Target: Cytochrome bc1 complex Rieske iron-sulfur subunit

Target sequence: METVPTGSPTARRRTVLRGAALASVAGTGLAACSTDGDGGKTPATPTAPVDLGAETEVPKGGAKLYRDANVVVSRSEDGALKAFSTICTHAGCALNKLSGTTLTCPCHGSEFDARTGKVLQAPATEPLHTLSVEAKDGRIVAGPKA

Starting antibody Fv, numbered sequentially along each chain: VH: EVQLQESGPSLVKPSQTLSLTCSVTGDSITSEQWSWIRKFPGNKLEYMGYIYGDGNAKYHPSLKSRISITRDTSKNQHYLQLSSVTTEDTATYYCANGFLEYWGEGTLVTVSA VL: DIVLTQSPATLSVTPGDSVSLSCRASQSVEDNLHWYQQKSHESPRLLIKYASELASGIPSRFSGSGSGTDFTLSINSVETEDFGMYFCQQAYGKIYTFGGGTKLEIK

Here is the predicted structure of the unmutated complex.
Amino acid sequence: METVPTGSPTARRRTVLRGAALASVAGTGLAACSTDGDGGKTPATPTAPVDLGAETEVPKGGAKLYRDANVVVSRSEDGALKAFSTICTHAGCALNKLSGTTLTCPCHGSEFDARTGKVLQAPATEPLHTLSVEAKDGRIVAGPKA
Amino acid sequence: EVQLQESGPSLVKPSQTLSLTCSVTGDSITSEQWSWIRKFPGNKLEYMGYIYGDGNAKYHPSLKSRISITRDTSKNQHYLQLSSVTTEDTATYYCANGFLEYWGEGTLVTVSA
Amino acid sequence: DIVLTQSPATLSVTPGDSVSLSCRASQSVEDNLHWYQQKSHESPRLLIKYASELASGIPSRFSGSGSGTDFTLSINSVETEDFGMYFCQQAYGKIYTFGGGTKLEIK
């Protein structure tokens, strides 16, 4: 899951760093730096509730990928919301492509169903981590399950 | 810093196989997908295909019978082979990462008798 | 293949003008539309990802909008280094395709 951390001024490392929030990390790396930026060091599943925006942005039968938060939210035809972490279960890459309801991992080509979190294409073998989601005051809020 | 560099012959005769190398530094080629793109005279870009970090490759259907993308993880290189070339394959060839954020400098390949 | 049609083919402007470039897709690509700049003798440079997200290091005078089938790249107050080719590219399908390009040239 952890990727190579050593970014440089003009270097762009694909295995570790991107704009999404950081989830809990088992390692005790050099995070001792004074800056508590919400750094896109390692893509991570949310560990606290996050406000994703207007609930109207997720239509019935559709899905929306929230790349900065590493969350996908789908809505059933009956209007029910579901949310999943978009951290790929194969190697920890962030899923960055949503086409219809199919999520694609850029690292090794795993695919997932945004409606159920299930694997659609190897090499991943485990489904996406399920998140809580609710509509609150017209806004979608997702986070870890209790 | 991720860098990509294409290398290979600049002149290939018709009916031969075009072979190019993409050398990657600053990241492992096993960690993401890598792409080949070409630009024809007249500024038309064609996405040719890609190879995932696990070595599985996918190709544009129009090229599927002639194209092969492979890799050597010990050299951190991936390769393009395009067989049975014609003058219509004359183009500048680029390698890039899968999201097309990092590009090589490109190499002009001319197919001429 | 998903066809991307860019217009105009050529756009002649004076530095300081603001311009908009169009990309139309033959079917919905949702937000999977990216924009690239290519100057003479250079490789393509990613400007806009996912229709509207500014790529790292790109000046804020560039912006993108649209979704589905109709997309626009805007350059507010064109600078002399902005002249060159601009391409849209879709990543919705399993095989990416590019638009035919718009040449931005000095008037």

The structures and binding outcomes here are all predictions, with no experimental measurements behind them.

## Design 1: heavy E32L and G53N

Heavy E32L in CDR-H1, combined with heavy G53N in CDR-H2, was expected to reduce affinity greatly. In the starting design, heavy E32 lay against target C107, and the backbone of heavy G53 hydrogen-bonded to the backbone of the same cysteine. The variant could not be placed reliably on the target, so its contacts are unknown. A side chain at heavy 53 may have obstructed the close approach of the backbones, although the leucine could also have contributed. The starting sequence remained the working design.

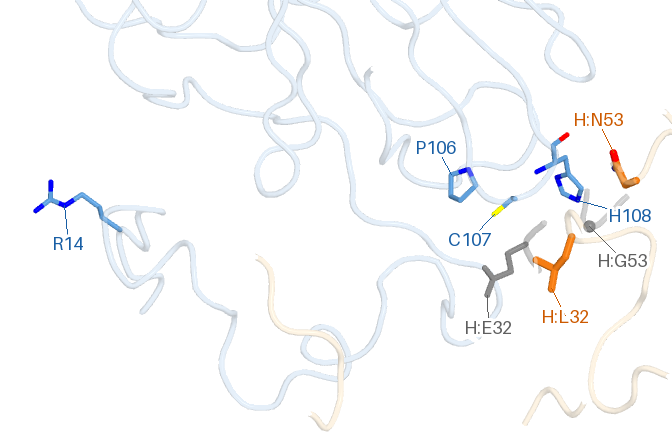
Heavy E32L and G53N near target P106, C107 and H108, with old side chains in gray, new ones in orange and target residues in blue. Dashes in these pictures mark polar contacts in a single prediction; only those that persist from model to model count as bonds in the text.

## Design 2: light Y92N

Computed binding went up with light Y92N in CDR-L3. The tyrosine had rested against target S99 and hydrogen-bonded to it through its backbone, whereas the asparagine bonded to S99 through its side chain. A compact amide plausibly suits this small polar residue better than an aromatic ring does. The pose also shifted, bringing light N32 against target K97 and giving light Y50 packing and a further hydrogen bond with target N96. Light Y92N was carried forward.

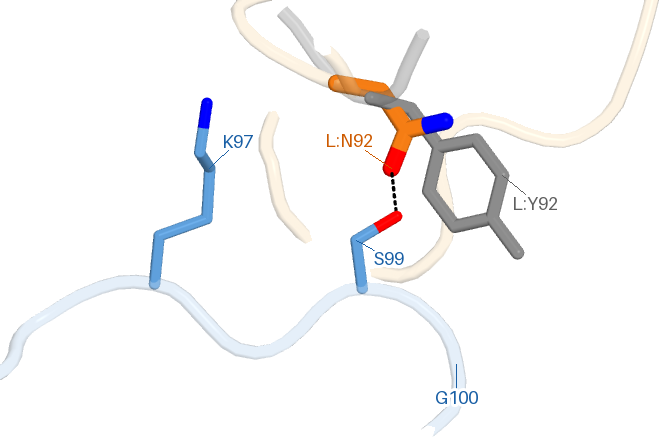
Light Y92N beside target K97, S99 and G100.

## Design 3: heavy D54S

The CDR-H2 substitution heavy D54S was expected to enhance affinity. Aspartate had only grazed target H108, but serine settled against it as the pose adjusted. The likely explanation is that a small, neutral side chain can approach the histidine without the cost of stripping water from a carboxylate. Heavy D54S joined light Y92N in the working design.

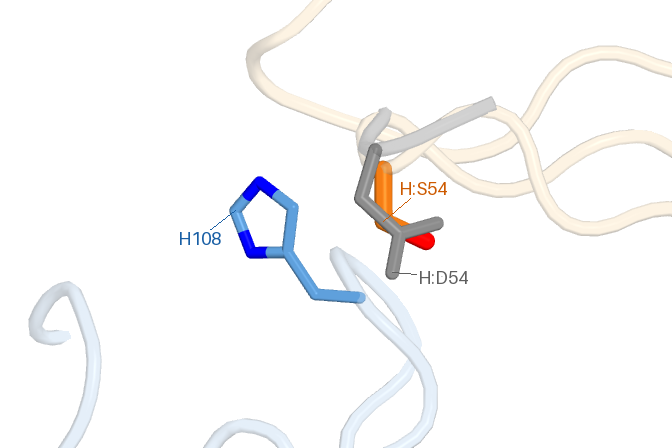
Heavy D54S next to target H108, with the previous binder laid onto the new pose.

## Design 4: heavy G26P and Y52N

With heavy G26P in CDR-H1 and heavy Y52N in CDR-H2, computed binding went down sharply. In the working design, heavy Y52 spread across target P106, C107, H108 and G109. Asparagine reached only H108, touching it and hydrogen-bonding to its backbone, and in the altered pose heavy S54 lost its own packing there. The new bond was probably a poor exchange for the broad surface of a ring. Heavy 26 had no lasting target contact as either residue, but proline could have distorted its loop, so the loss cannot be assigned to Y52N alone. Neither substitution was kept.

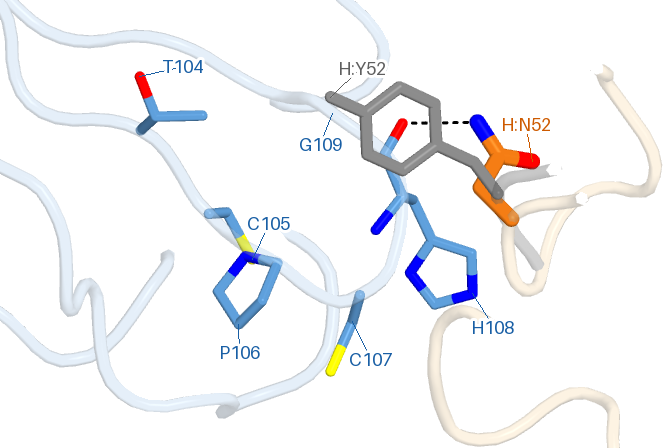
Heavy Y52N alongside the target segment from T104 to G109.

## Design 5: heavy E32M and Y52F

Pairing heavy E32M with heavy Y52F was expected to enhance affinity. Phenylalanine still covered target P106, H108 and G109, though no longer C107, which suggests that the tyrosine hydroxyl was dispensable. Methionine at heavy 32 brushed target P106 and C107, where glutamate had brushed only C107.

As the pose moved, heavy Q33 came to lie against target P106 and recovered the backbone-to-backbone hydrogen bond it had made there in the starting design. A less polar binder surface may suit this proline- and cysteine-containing loop, but neither substitution was tested alone. Both entered the working design.

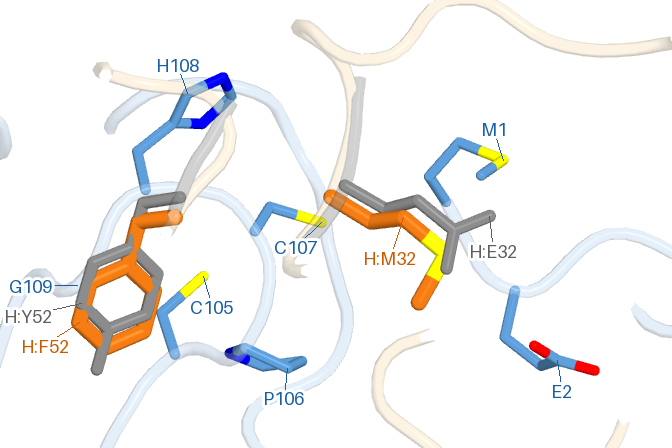
Heavy Y52F and E32M with the target segment from C105 to G109.

## Design 6: light N92Y

Light N92Y restored the original tyrosine, and computed binding went down. The side-chain hydrogen bond to target S99 gave way to packing against S99 and to bonds from the binder's backbone to target K97 and S99. Elsewhere, the shifted pose cost the packing of light E30 with target S99, light N32 with target K97, and light Y50 with target N96. This largely mirrored design 2, supporting the idea that asparagine lets the surrounding light-chain loops seat more closely. Light N92 stayed.

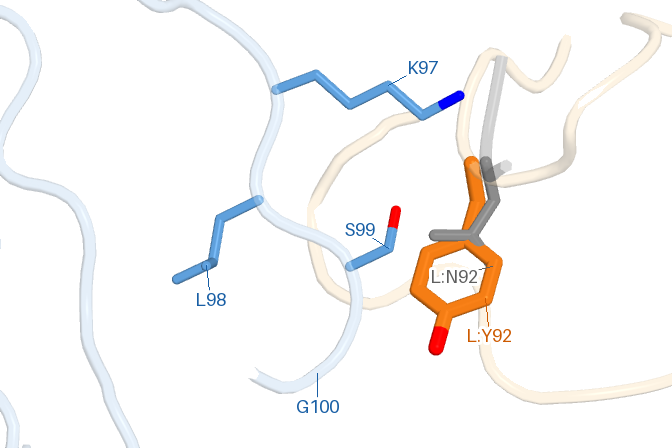
Light N92Y near target K97, L98, S99 and G100, with the previous binder laid onto the new pose.

## Design 7: heavy F99R

In CDR-H3, heavy F99R was expected to reduce affinity. Phenylalanine had pressed against target P106, while arginine made only glancing contact with target D38 and N96 and formed no salt bridge. The pose changed, and heavy Q33 also lost its packing with P106. Aromatic faces pair well with proline rings, and a flexible, charged side chain was probably a poor replacement. The working design kept heavy F99.

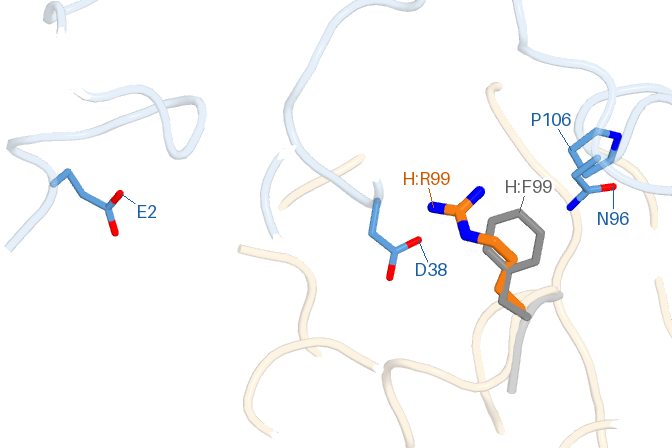
Heavy F99R among target D38, N96 and P106.

## Design 8: light D31S and Y50V

Computed binding fell steeply when light D31S in CDR-L1 was combined with light Y50V in CDR-L2. Light D31 had formed a salt bridge with target R67. Light Y50 had lain against target R67 and N96, hydrogen-bonding to both the backbone and the side chain of N96. No dependable binding pose emerged for the variant. Serine lacks the charge, and valine lacks the ring and hydroxyl, so the pair presumably removed much of the hold on this patch, in unknown shares. Both were discarded.

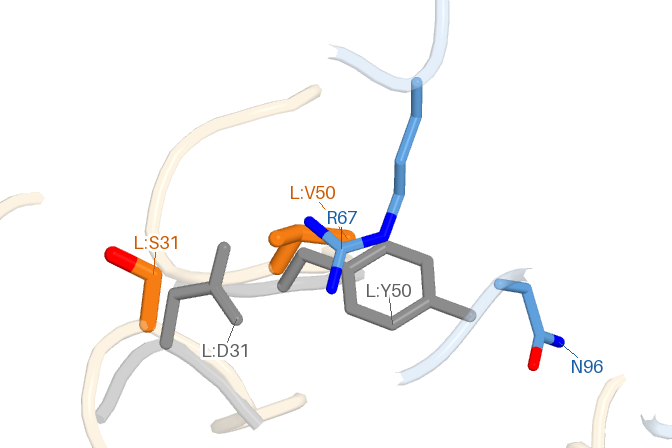
Light Y50V and D31S by target R67 and N96, with the variant laid onto the earlier design's pose.

## Design 9: heavy D27F and F52Q

Heavy D27F in CDR-H1 together with heavy F52Q was expected to reduce affinity substantially. Heavy D27 had made no consistent contact with the target, whereas heavy F52 had covered target P106, H108 and G109. The modelled complex was too uncertain to show what replaced these contacts. As in design 4, a large loss accompanied the exchange of the ring at heavy 52 for an amide. That points to a need for aromatic surface, although a second substitution clouded both comparisons. The working design was unchanged.

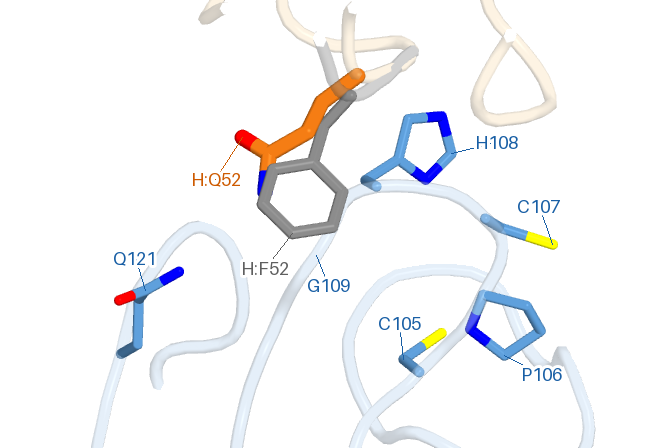
Heavy F52Q with target C105 to G109 and Q121.

## Design 10: heavy G53A

Heavy G53A, on its own, sent computed binding far down. Alanine preserved the backbone hydrogen bond to target C107 and added contact with target H108. The pose shifted, however, and heavy Q33 lost its packing with target P106, while light E53 moved away from the like-charged target D68.

These changes do not readily explain so large a loss. Glycine may permit a backbone conformation or a tight fit that even a methyl group disturbs, which would also agree with design 1. Heavy G53 was retained.

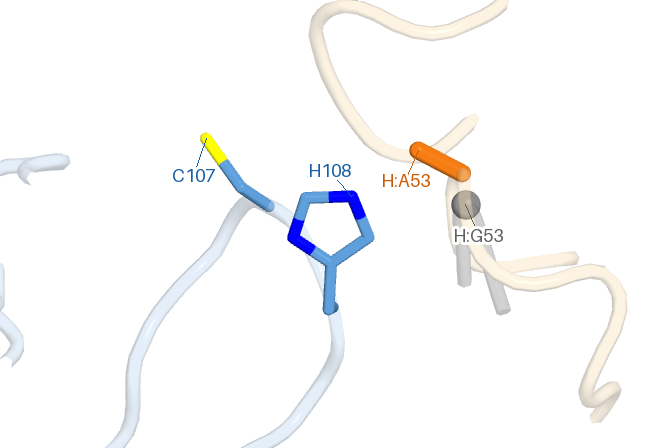
Heavy G53A beside target C107 and H108.

## Design 11: light Y96N

The CDR-L3 substitution light Y96N was expected to reduce affinity. Tyrosine had hydrogen-bonded to target K97, but asparagine found no stable partner on the target. The pose moved, and the salt bridge between light K94 and target E111 disappeared as well. Although an amide can accept a hydrogen bond from lysine, asparagine was probably too short to span this gap. The substitution was dropped.

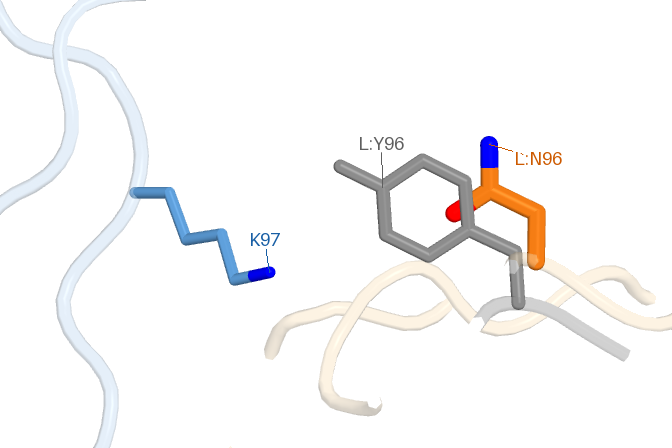
Light Y96N and target K97.

## Design 12: heavy D27V and light D31N

For heavy D27V with light D31N, computed binding went down by a wide margin. Heavy 27 had no persistent target contact before or after. At light 31, the salt bridge to target R67 dwindled to a faint touch. In the rearranged pose, light E53 left target D68 and paired with R67 instead, but light Y50 lost its packing with target N96, and light Y96 lost its bond to target K97.

Because asparagine is close to aspartate in shape, the result suggests that the charge at light 31 helps position the light chain. An indirect effect of heavy D27V remains possible. Neither substitution was carried forward.

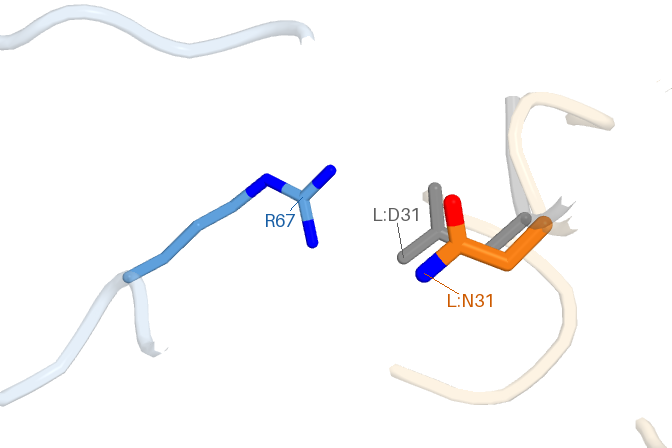
Light D31N near target R67, with the previous binder laid onto the new pose.

## Design 13: light N92G

Removing the side chain at light 92, through N92G, was expected to reduce affinity. Glycine still hydrogen-bonded to target S99, but through its backbone, and the accompanying shift broke the bond between light Y96 and target K97. Both the larger tyrosine and the smaller glycine had now fallen short of asparagine, so its advantage seems to lie in the side-chain hydrogen bond more than in reduced bulk. The working design again kept light N92.

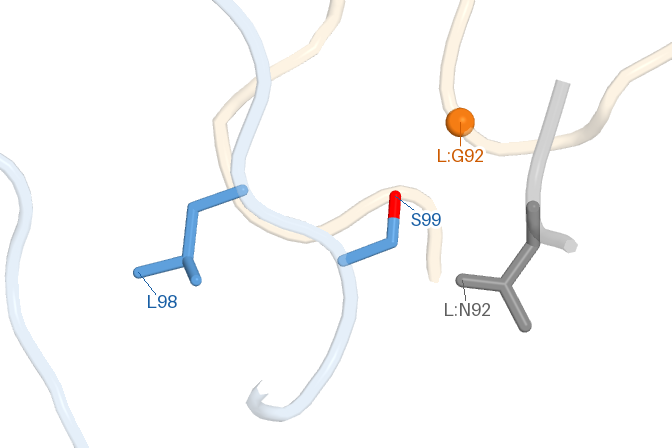
Light N92G next to target L98 and S99.

## Design 14: heavy D27T and G53D

Computed binding dropped heavily with heavy D27T and G53D. Threonine at heavy 27, like the aspartate before it, did not steadily engage the target. Aspartate at heavy 53 leaned on target H108 but lacked glycine's backbone bond to target C107. Its neighbours suffered in the displaced pose: heavy Q33 lost its backbone bond to target P106, heavy F52 its packing with P106, and heavy S54 its packing with H108. Given design 10, the loss of glycine was the likelier cause, though D27T was not tested separately. Both were set aside.

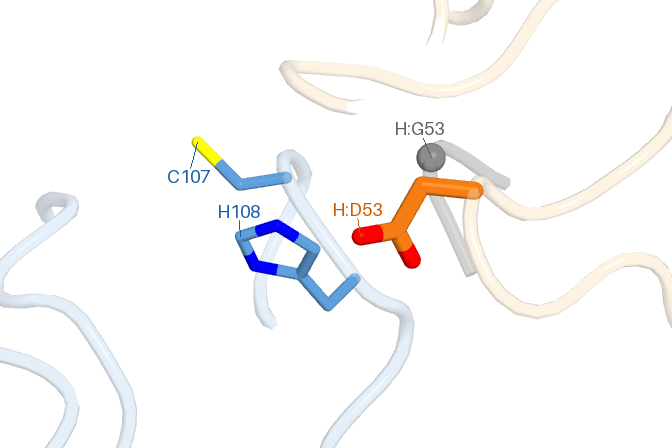
Heavy G53D with target C107 and H108.

## Design 15: heavy M32F and light N32R

Heavy M32F in CDR-H1 and light N32R in CDR-L1 were together expected to reduce affinity severely. Heavy M32 had only skimmed target P106 and C107, while light N32 had sat against target K97 and hydrogen-bonded to the backbone of target L98. The prediction gave no trustworthy placement for the variant. Arginine might have been repelled by K97, or the rigid phenylalanine might have crowded the target loop, but these possibilities could not be separated. The working design stood.

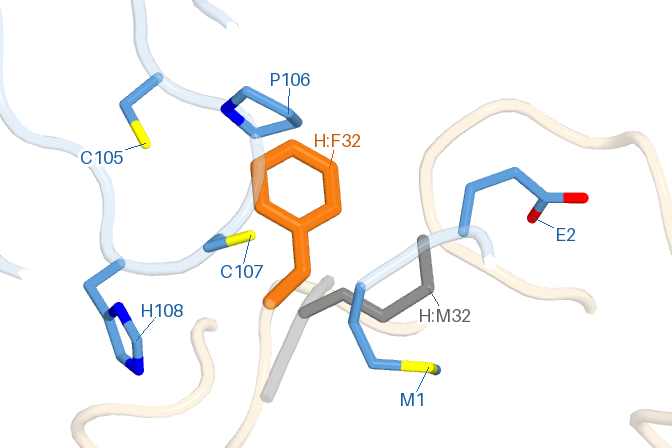
Heavy M32F near target C105 to H108, with the variant laid onto the earlier design's pose.

## Design 16: heavy Q33M and N56R

With heavy Q33M in CDR-H1 and heavy N56R in CDR-H2, computed binding went up. Methionine preserved both the backbone hydrogen bond and the packing that glutamine had made with target P106, while offering the proline a less polar neighbour. Heavy N56 had lacked a regular partner, but the longer arginine hydrogen-bonded to the backbone of target G109 and lay along target Q121. The adjusted pose also separated light E53 from the like-charged target D68.

The arginine's extra reach is a plausible source of the gain, but the methionine may have contributed too. Both substitutions were carried forward.

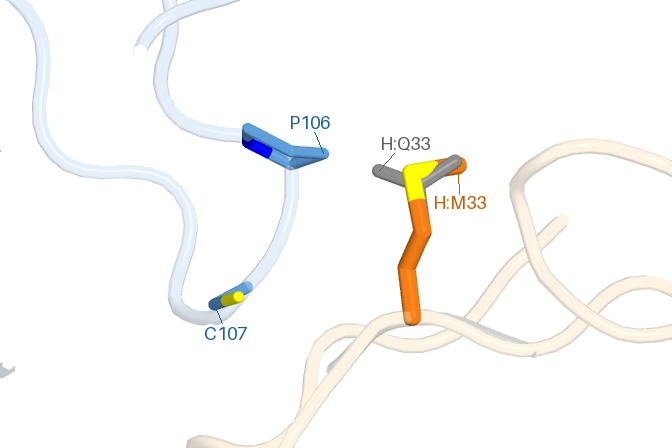
Heavy Q33M beside target P106 and C107, with the previous binder laid onto the new pose.

## Design 17: light N92P and G93Y

The adjacent CDR-L3 substitutions light N92P and G93Y were expected to reduce affinity greatly. Light N92 had hydrogen-bonded to target S99, and the backbone of light G93 to target K97. How the variant would sit on the target was unresolved. Proline removes the side-chain amide and restricts the backbone, while tyrosine adds bulk where there had been none, so either could have disrupted the loop. Neither was adopted.

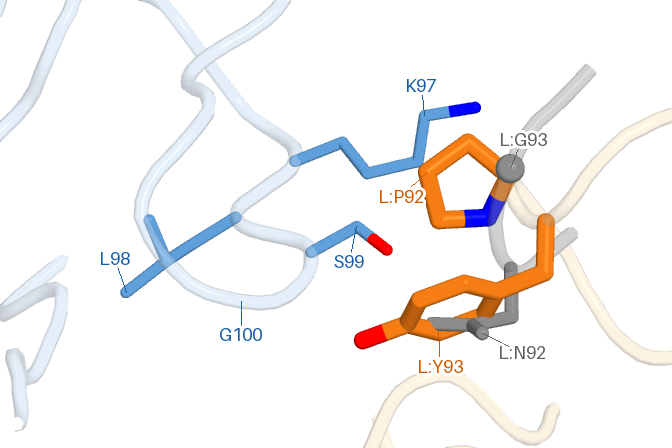
Light G93Y and N92P by target K97 to G100, with the variant laid onto the earlier design's pose.

## The resulting design

Design 16 was the best overall, with computed binding far above that of the starting design. It carried heavy E32M, Q33M, Y52F, D54S and N56R, together with light Y92N.

Final sequence: VH: EVQLQESGPSLVKPSQTLSLTCSVTGDSITSMMWSWIRKFPGNKLEYMGYIFGSGRAKYHPSLKSRISITRDTSKNQHYLQLSSVTTEDTATYYCANGFLEYWGEGTLVTVSA VL: DIVLTQSPATLSVTPGDSVSLSCRASQSVEDNLHWYQQKSHESPRLLIKYASELASGIPSRFSGSGSGTDFTLSINSVETEDFGMYFCQQANGKIYTFGGGTKLEIK

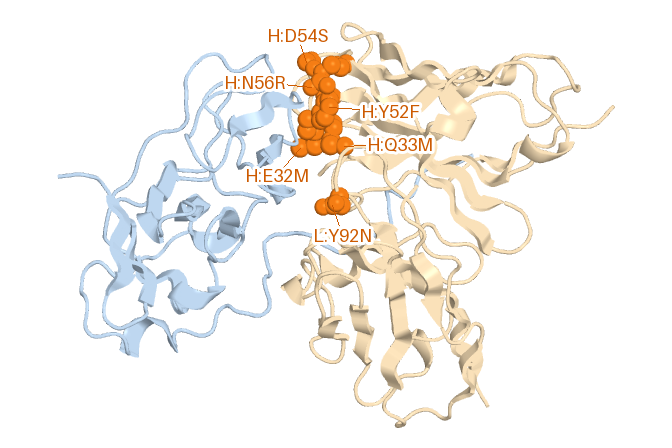
The whole final complex, with the target in pale blue, the binder in pale orange and the side chains that differ from the start as orange spheres.

## What this target wants from a binder

In the confidently modelled final interface, the heavy chain held the target segment from P106 to G109. Here the predictions favor aromatic rings at heavy 52 and 99, glycine at heavy 53 and a small, neutral serine at heavy 54, supported by backbone hydrogen bonds from heavy 30, 33 and 53. They also favor methionines at heavy 32 and 33 and an arginine at heavy 56 reaching target G109 and Q121, although each of these arrived as part of a pair.

The light chain met a more polar surface, formed by target R67, N96 to G100, and E111. The favored arrangement places an acidic light 31 opposite R67, a tyrosine at light 50 across R67 and N96, and an asparagine at light 92 bonded to S99. Light 96 appears to need tyrosine's reach to bond to target K97. Light N32 and G93 also engaged K97, and light K94 paired with target E111, but their individual contributions were not isolated.

The predictions argue most directly against a side chain at heavy 53, arginine at heavy 99, tyrosine or glycine at light 92, and a short amide at light 96. Paired substitutions add less certain warnings against amides at heavy 52, neutralizing light 31, removing the ring at light 50, arginine at light 32, and proline or bulk at light 92 and 93. Overall, they favor close, largely nonpolar packing around target P106, with well-placed charges and hydrogen bonds across the light-chain side.